The starting design is a 72-residue minibinder that pairs its third strand with a strand of the target and lays its second helix across the neighboring surface. The target is an IrrE N-terminal-like domain-containing protein from Sulfolobaceae, possibly just one domain of it.

Target sequence: MGNAEIITNAKKKLEQFLGFSFLSPLIIEISIPFYGFYKDNVVAIGYFGDYEYELERTLIHELAHFIQDKICKPKFPYLHMIIEGIPLLFGIGNGKLLRYFQFVEGFATWIDEEIMGYRGDEYWFSVPKYYFKVYYKGAEIFRKLGKKEAIEYGLTNREFCKDPQKYKLLRTISISN

Starting binder: MEKEVRIPFSDGDGKDRRELILTLEKDSDGIIRAVQTNDDALRFLLEFDFPNFLIFTYLIVSLIIDFVKENF

Predicted structure:
């Protein structure tokens, strides 16, 4: 009843927001202290993300990562991760790694804020410089756009997407259906 | 059915080796639940400063995901 229904509702809200349907990735729940994580067609929900009101938001956030992964296929900047990764965890740096994470986490954060109408608790329970610089400032990039333009930016941006054309094809299939 | 994953880690200065032990089970809705079954390892992880906590959390969650994909 509880979690399965919340998962179904979260997916439905995201589909309504995006304007197309998708098949759910595998969802797992892990009893360790984090909110959520997306990797490789799997959405993982942690102990902090399993609260009633946080579960729906966390699912929407991680499902947004899944959608971006399947459509845009973001270009992970491996070299910049080696150089800039540790400083960025301390909120240090203004290079490509920051812009990459602002693109990825900003998209998912903007979507979950727009759908839920509030900001999640992660900012208040962690080191705020990293989360402020990546999540809050990343979401601002999307908030400055209209909704349609923000979705398009997140799914078709040529700097960060390996497959910037797939979104247009998906919308064509969805309309034809 | 029920499966177990063990993730080794070092206790601060690397002198004690410990394991995070999780039991994994798939429910009737297809959701896999990974429940930690040893308390002391989790309390140790919560004592890390933010960068180390984040790094180890990403590593642990990534390993659990890989285990799920290979076993379910």
């Amino acid at each position: 009843m509880g979690n399965a229904e919340i998962i179904t509702n979260a997916k439905k809200k995201l589909e309504q927001f995006l304007g197309f349907s998708f098949l759910s990735p595998l969802i797992i729940e892990i009893s360790i202290p984090f909110y959520g994580f997306y990797k490789d067609n799997v959405v993982a929900i942690g102990y902090f993300g399993d609260y009633e009101y946080e579960l729906e938001r966390t699912l929407i956030h991680e499902l947004a990562h899944f959608i971006q992964d399947k459509i845009c296929k973001p270009k992970f900047p491996y070299l910049h991760m080696i150089i800039e990764g540790i400083p960025l965890l301390f909120g240090i740096g203004n290079g490509k790694l920051l812009r990459y994470f602002q693109f990825v986490e900003g998209f998912a954060t903007w979507i979950d804020e727009e759908i839920m109408g509030y900001r999640g608790d992660e900012y208040w329970f962690s080191v705020p410089k990293y989360y402020f610089k990546v999540y809050y400032k990343g979401a601002e990039i999307f908030r400055k756009l209209g909704k349609k333009e923000a979705i398009e930016y997140g799914l078709t941006n040529r700097e960060f997407c390996k497959d910037p054309q797939k979104y247009k094809l998906l919308r064509t299939i969805s309309i034809s259906n | 059915m029920e499966k177990e994953v063990r993730i080794p880690f070092s206790d601060g200065d690397g002198k004690d080796r410990r394991e995070l032990i999780l039991t994994l089970e798939k429910d009737s809705d297809g959701i896999i639940r990974a429940v930690q079954t040893n308390d002391d390892a989790l309390r140790f992880l919560l004592e890390f400063d933010f960068p180390n906590f984040l790094i180890f959390t990403y590593l642990i969650v990534s390993l659990i995901i890989d285990f799920v994909k290979e076993n379910f």

Binder Ile32 and Ala34 form backbone hydrogen bonds along the target's Glu29 to Ser31 stretch. The helix covers target Ile28, Ile30, Phe34, Phe37 and Val42, and makes salt bridges to target Lys39 and Asp40. All structures and effects here are a model's predictions, plausible but unmeasured. Each step alters the parent, the best design so far, and substitutions are always in the binder.

Judge the variant with Ala34Pro, Leu46Phe, Ile55Val and Val61Ala: does binding drop?

Yes, it is predicted to drop sharply, so the parent stays. Binder Pro34 still touches the target strand but loses alanine's backbone bonds to target Glu29 and Ser31. Proline has no amide hydrogen, so broken strand pairing is a likely cause. Binder Phe46 gains contact with target Tyr47 and Phe48 without rescuing the variant.

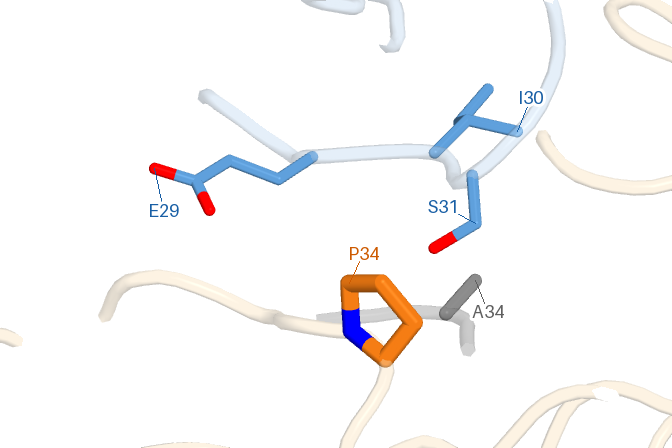
Ala34Pro beside target Glu29, Ile30 and Ser31, with the old side chain gray, the new one orange and target residues blue. Here and below, any dashes link polar atoms that lie close in one sampled model; the text goes by what most predictions agree on, which may be fewer bonds.

How does binding shift, if at all, with Gln36Val, Pro51Glu, Tyr58Gln and Ile65Val?

Predicted binding shifts upward, and this variant becomes the parent. Binder Val36 keeps the backbone bond to target Ser31 and adds nonpolar contact with target Ile32. On the helix, Gln58 still meets target Phe37, Val65 retains target Phe37, Lys39 and Val42, and position 51 lets go of target Phe90. Binder Ile32 also gains a backbone bond to target Ile27. Valine suits strands and may improve the pairing, but no substitution can be credited alone.

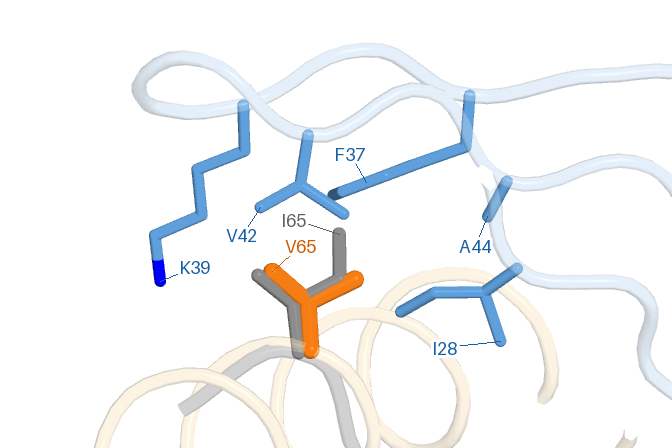
Ile65Val among target Ile28, Phe37, Lys39, Val42 and Ala44.

Should we worry that Ala34Ser, Leu54Met, Asp66Thr and Lys69Arg might wreck binding?

Yes, binding is predicted to worsen greatly, and no reliable complex emerges. In the parent, Ala34 rests against target Ile30, while Asp66 and Lys69 pair with target Lys39 and Asp40. Serine puts a hydroxyl beside a nonpolar side chain and threonine removes a charge, either of which could contribute.

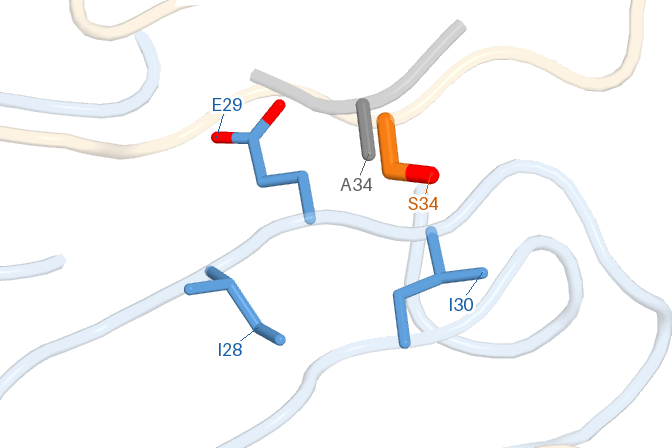
Ala34Ser beside target Ile28, Glu29 and Ile30.

Consider Arg33Lys, Phe53Tyr and Ile64Val: does binding drop?

No, it climbs in the model, and all three pass into the new parent. Binder position 33 trades its salt bridge with target Glu29 for simple contact there and a hydrogen bond to the backbone of target Met1. Where phenylalanine only leaned on target Pro33, Tyr53 bonds to its backbone, presumably through the added hydroxyl. Binder Val64 still covers target Ile30. The new hydrogen bonds may explain the gain.

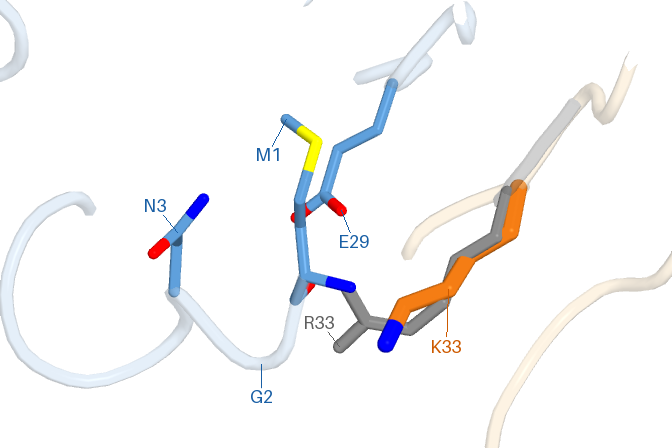
Arg33Lys near target Met1, Gly2, Asn3 and Glu29.

Which way, if any, does binding move with Val36Tyr, Leu42Glu, Val61Thr and Val64Ala?

Computed binding falls steeply, and the binder cannot be placed with confidence. The parent's Val61 sits against target Ile30, Phe34 and Phe37, and its Val64 shares that isoleucine. Polar threonine and short alanine probably cover this greasy patch poorly, though the added bulk and charge near target Ile32 may also matter.

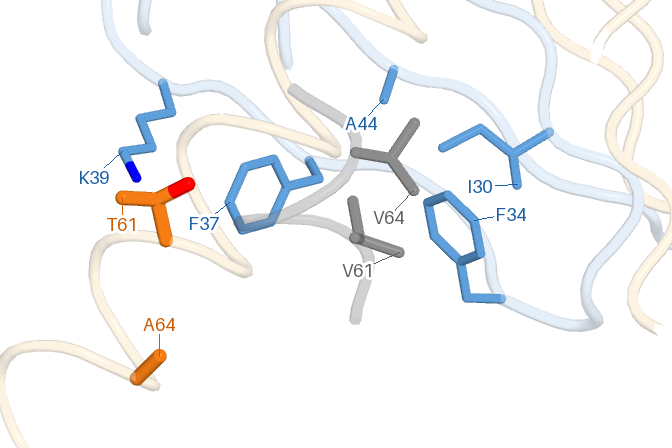
Val61Thr and Val64Ala laid onto the parent's pose, near target Ile30, Phe34 and Phe37.

Is there reason to fear for binding with Gly12Pro, Leu46Lys and Thr57Val?

Yes, binding is expected to worsen. Binder loop position 12 still has no lasting contact, Lys46 touches target Pro33 as leucine did, and Val57 touches target Phe34 as threonine did. The contacts do not explain the decline.

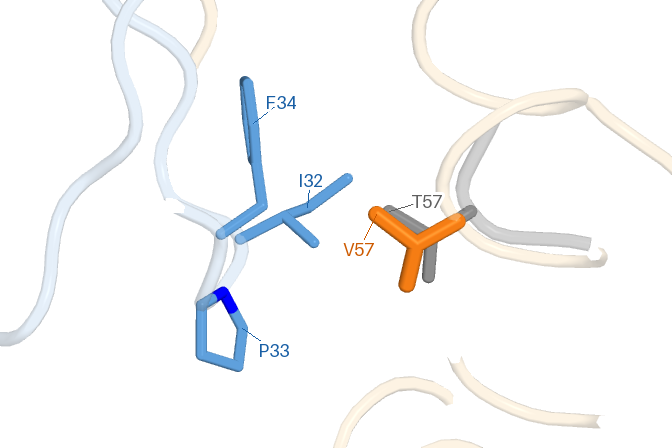
Thr57Val beside target Ile32, Pro33 and Phe34.

Judge Leu20Ile, Ile32Asn, Lys33Gln and Ala34Val together: does binding fall?

Yes, predicted binding falls a long way, with no dependable arrangement of the two chains. Three substitutions lie in the pairing strand, where the parent's Ile32 nestles against target Leu26 and Ile28. Asparagine is likely a poor partner for those hydrocarbons, and valine at binder position 34 may crowd target Ile30.

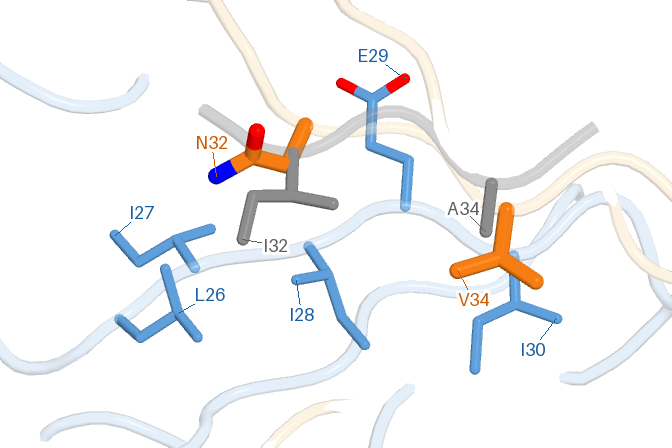
Ala34Val and Ile32Asn along target Leu26 through Ile30.

Can you tell how binding shifts, if at all, with Gly30Arg, Lys33Leu, Gln58Tyr and Lys69Arg?

It shifts far downward in the model, which finds no convincing fit. Leucine's side chain cannot replace the hydrogen bond from binder Lys33 to target Met1. Arginine keeps the charge of binder Lys69 but may fit differently against target Asp40 and Val42, and it adds much bulk at binder position 30. The cause remains uncertain.

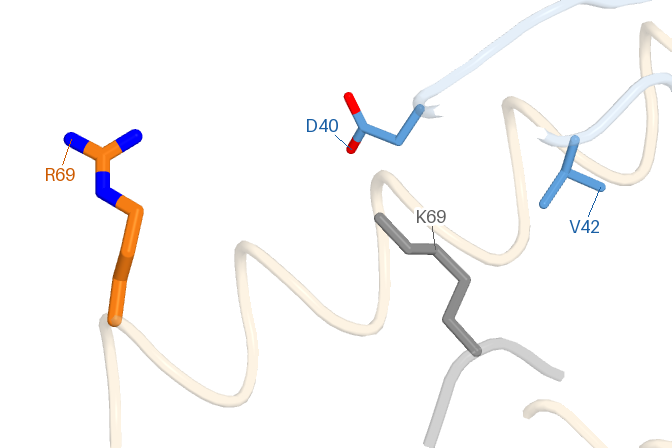
Lys69Arg laid onto the parent's pose, beside target Asp40 and Val42.

Should Leu22Phe, Val35Asn and Phe50Pro raise concern about binding?

Yes, binding is predicted to weaken. Binder Phe22, on the second strand, reaches target Ile30 and Ile32, but binder Val36 loses its contact with the latter. Position 35 of the binder still only grazes target Ser31, and position 50 has no steady contact before or after. Asparagine and proline may instead unsettle the binder's own strand and helix.

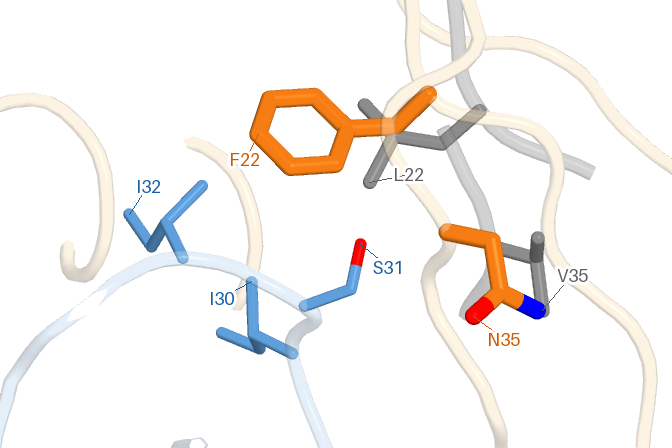
Leu22Phe and Val35Asn near target Ile30, Ser31 and Ile32.

Weigh up Asp66Glu, Val68Leu and Lys69Tyr: does binding drop?

Yes, modelled binding drops markedly. At the end of the binder's helix, Glu66 loses the salt bridge to target Lys39 despite keeping its charge. Tyr69 preserves the hydrogen bond to the backbone of target Asp40 but cannot form the salt bridge, while Leu68 still meets target Ile28. The lost charge pairing is a plausible cause.

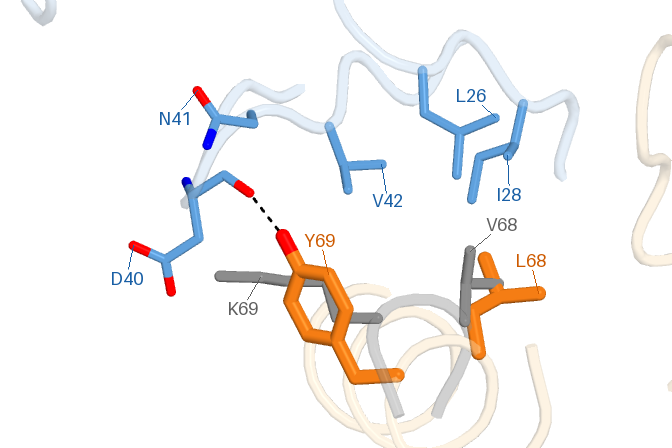
Lys69Tyr and Val68Leu near target Leu26, Ile28, Asp40 and Val42.

What happens to binding, if anything, with Ile32Leu, Ala34Pro and Glu51Lys?

It is predicted to decline severely, leaving no trustworthy complex. As in the first step, proline removes a backbone donor where the binder pairs with target Glu29 and Ser31. That is a likely culprit, though the reshaped side chain facing target Leu26 and Ile28 and the reversed charge near target Phe90 cannot be excluded.

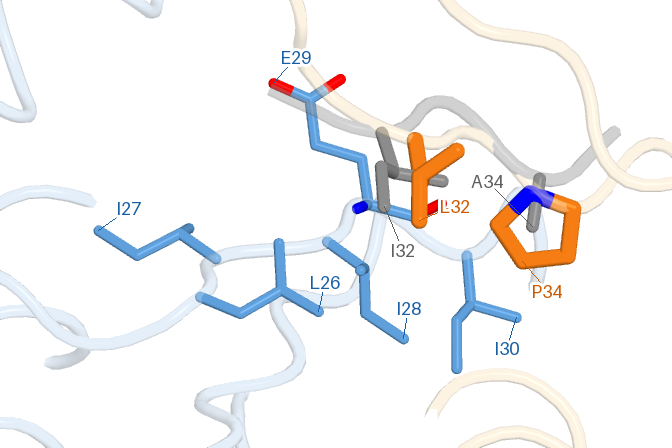
Ala34Pro and Ile32Leu along target Leu26 through Ile30.

Might Val36Ser, Leu42Ile, Val61Leu and Val68Leu spoil binding?

Yes, binding is expected to be much worse, and the binder's placement becomes uncertain. Serine offers target Ile32 less nonpolar surface than valine does. The longer leucines may overfill the spaces that binder Val61 occupies against target Ile30, Phe34 and Phe37, and binder Val68 against target Ile28.

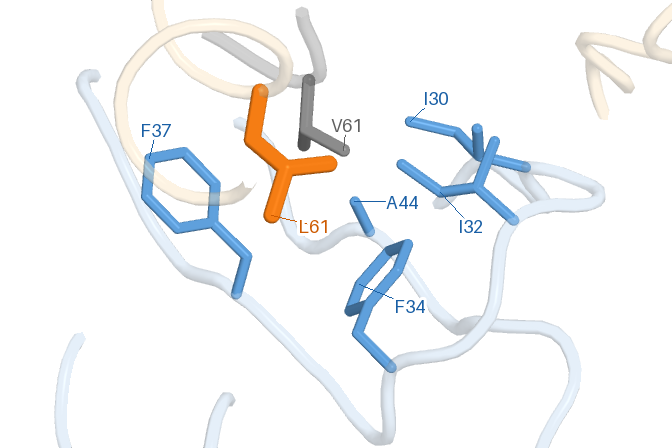
Val61Leu among target Ile30, Ile32, Phe34, Phe37 and Ala44.

Assess Leu22Ile, Ile31Leu, Leu54Asp and Val65Lys: does binding decline?

Yes, computed binding declines sharply, and the binder moves on the target. Binder Asp54 and Lys65 form new salt bridges with target Lys39 and Asp40, but valine's contacts with target Phe37, Lys39 and Val42 vanish. Binder Leu31 merely brushes the surface that isoleucine covered, and the backbone bond to target Ile27 is lost. New charge pairs apparently cannot make up for that close fit.

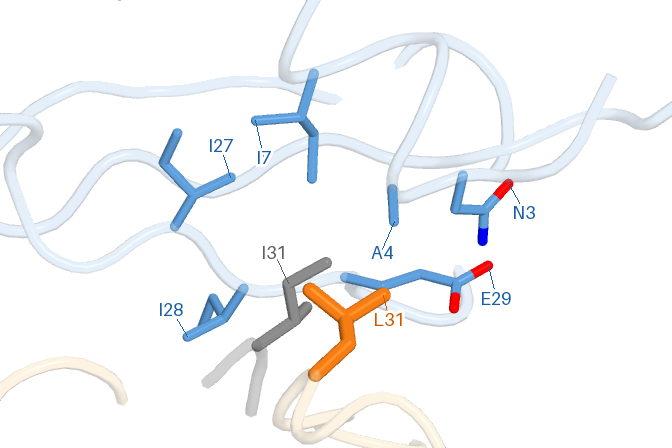
Ile31Leu near target Asn3, Ala4, Ile7, Ile27 and Glu29.

How does binding respond, if at all, to Asp29Gly, Ile31Tyr, Asp66Glu and Val68Ile?

Predicted binding shifts far downward. Binder Gly29 loses touch with target Ala4, and binder Tyr31 keeps target Ala4 and Ile7 but gives up target Ile27 and Glu29. On the helix, Ile68 still meets target Ile28, while Glu66 again misses target Lys39 and stays near the like-charged target Asp40. Losses on both strand and helix probably contribute.

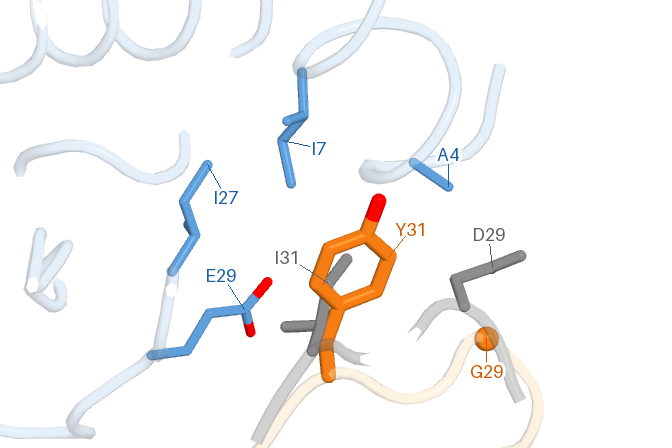
Ile31Tyr and Asp29Gly near target Ala4, Ile7, Ile27 and Glu29.

Should we expect trouble for binding from Ile32Arg, Val36Tyr, Leu42Tyr and Val61Gly?

Yes, binding is predicted to suffer badly, with no credible docking. Arginine brings a charge to where isoleucine lay on target Leu26 and Ile28. Glycine removes the side chain covering target Ile30, Phe34 and Phe37 and may loosen the helix. The bulky tyrosines could add crowding near target Ile32.

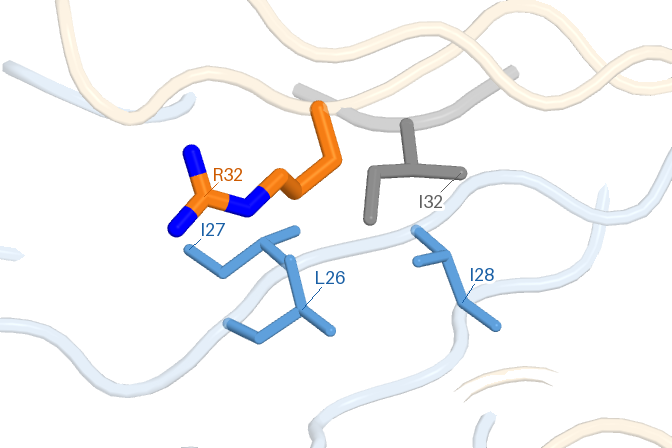
Ile32Arg beside target Leu26, Ile27 and Ile28.

The best design overall comes from the fourth step and carries Arg33Lys, Gln36Val, Pro51Glu, Phe53Tyr, Tyr58Gln, Ile64Val and Ile65Val. Its interface is modelled with confidence, and it is predicted to bind far better than the starting design.

Final binder: MEKEVRIPFSDGDGKDRRELILTLEKDSDGIIKAVVTNDDALRFLLEFDFENYLIFTQLIVSLVVDFVKENF

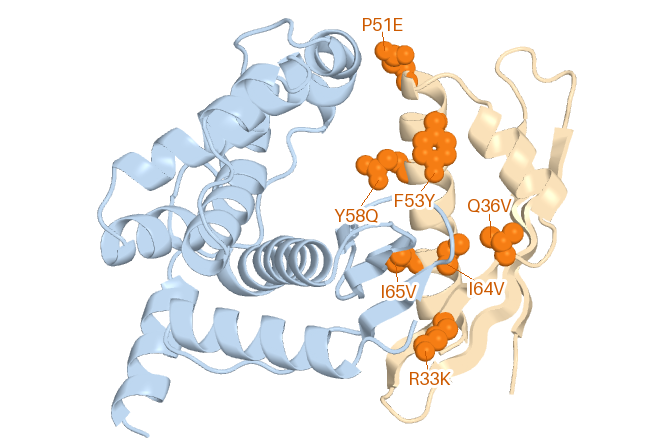
The whole final complex, with the target pale blue, the binder pale orange and side chains that differ from the start as orange spheres.

The predictions favor a binder strand that pairs with target Ile27 through Ser31, with isoleucines at binder positions 31 and 32, a small alanine at 34 and valine at 36. On the helix, they favor compact nonpolar valines at 61, 64, 65 and 68 over target Ile28, Ile30, Phe34, Phe37 and Val42. Around this core, binder Asp66 and Lys69 complement target Lys39 and Asp40, while binder Lys33 and Tyr53 offer hydrogen bonds to the target's backbone.

Because the substitutions come in groups, each preference is an inference. The predictions argue against proline in the pairing strand, polar or charged side chains at binder positions 32 and 65, replacing Val61 with something larger, smaller or more polar, and giving up the salt bridges at the end of the helix.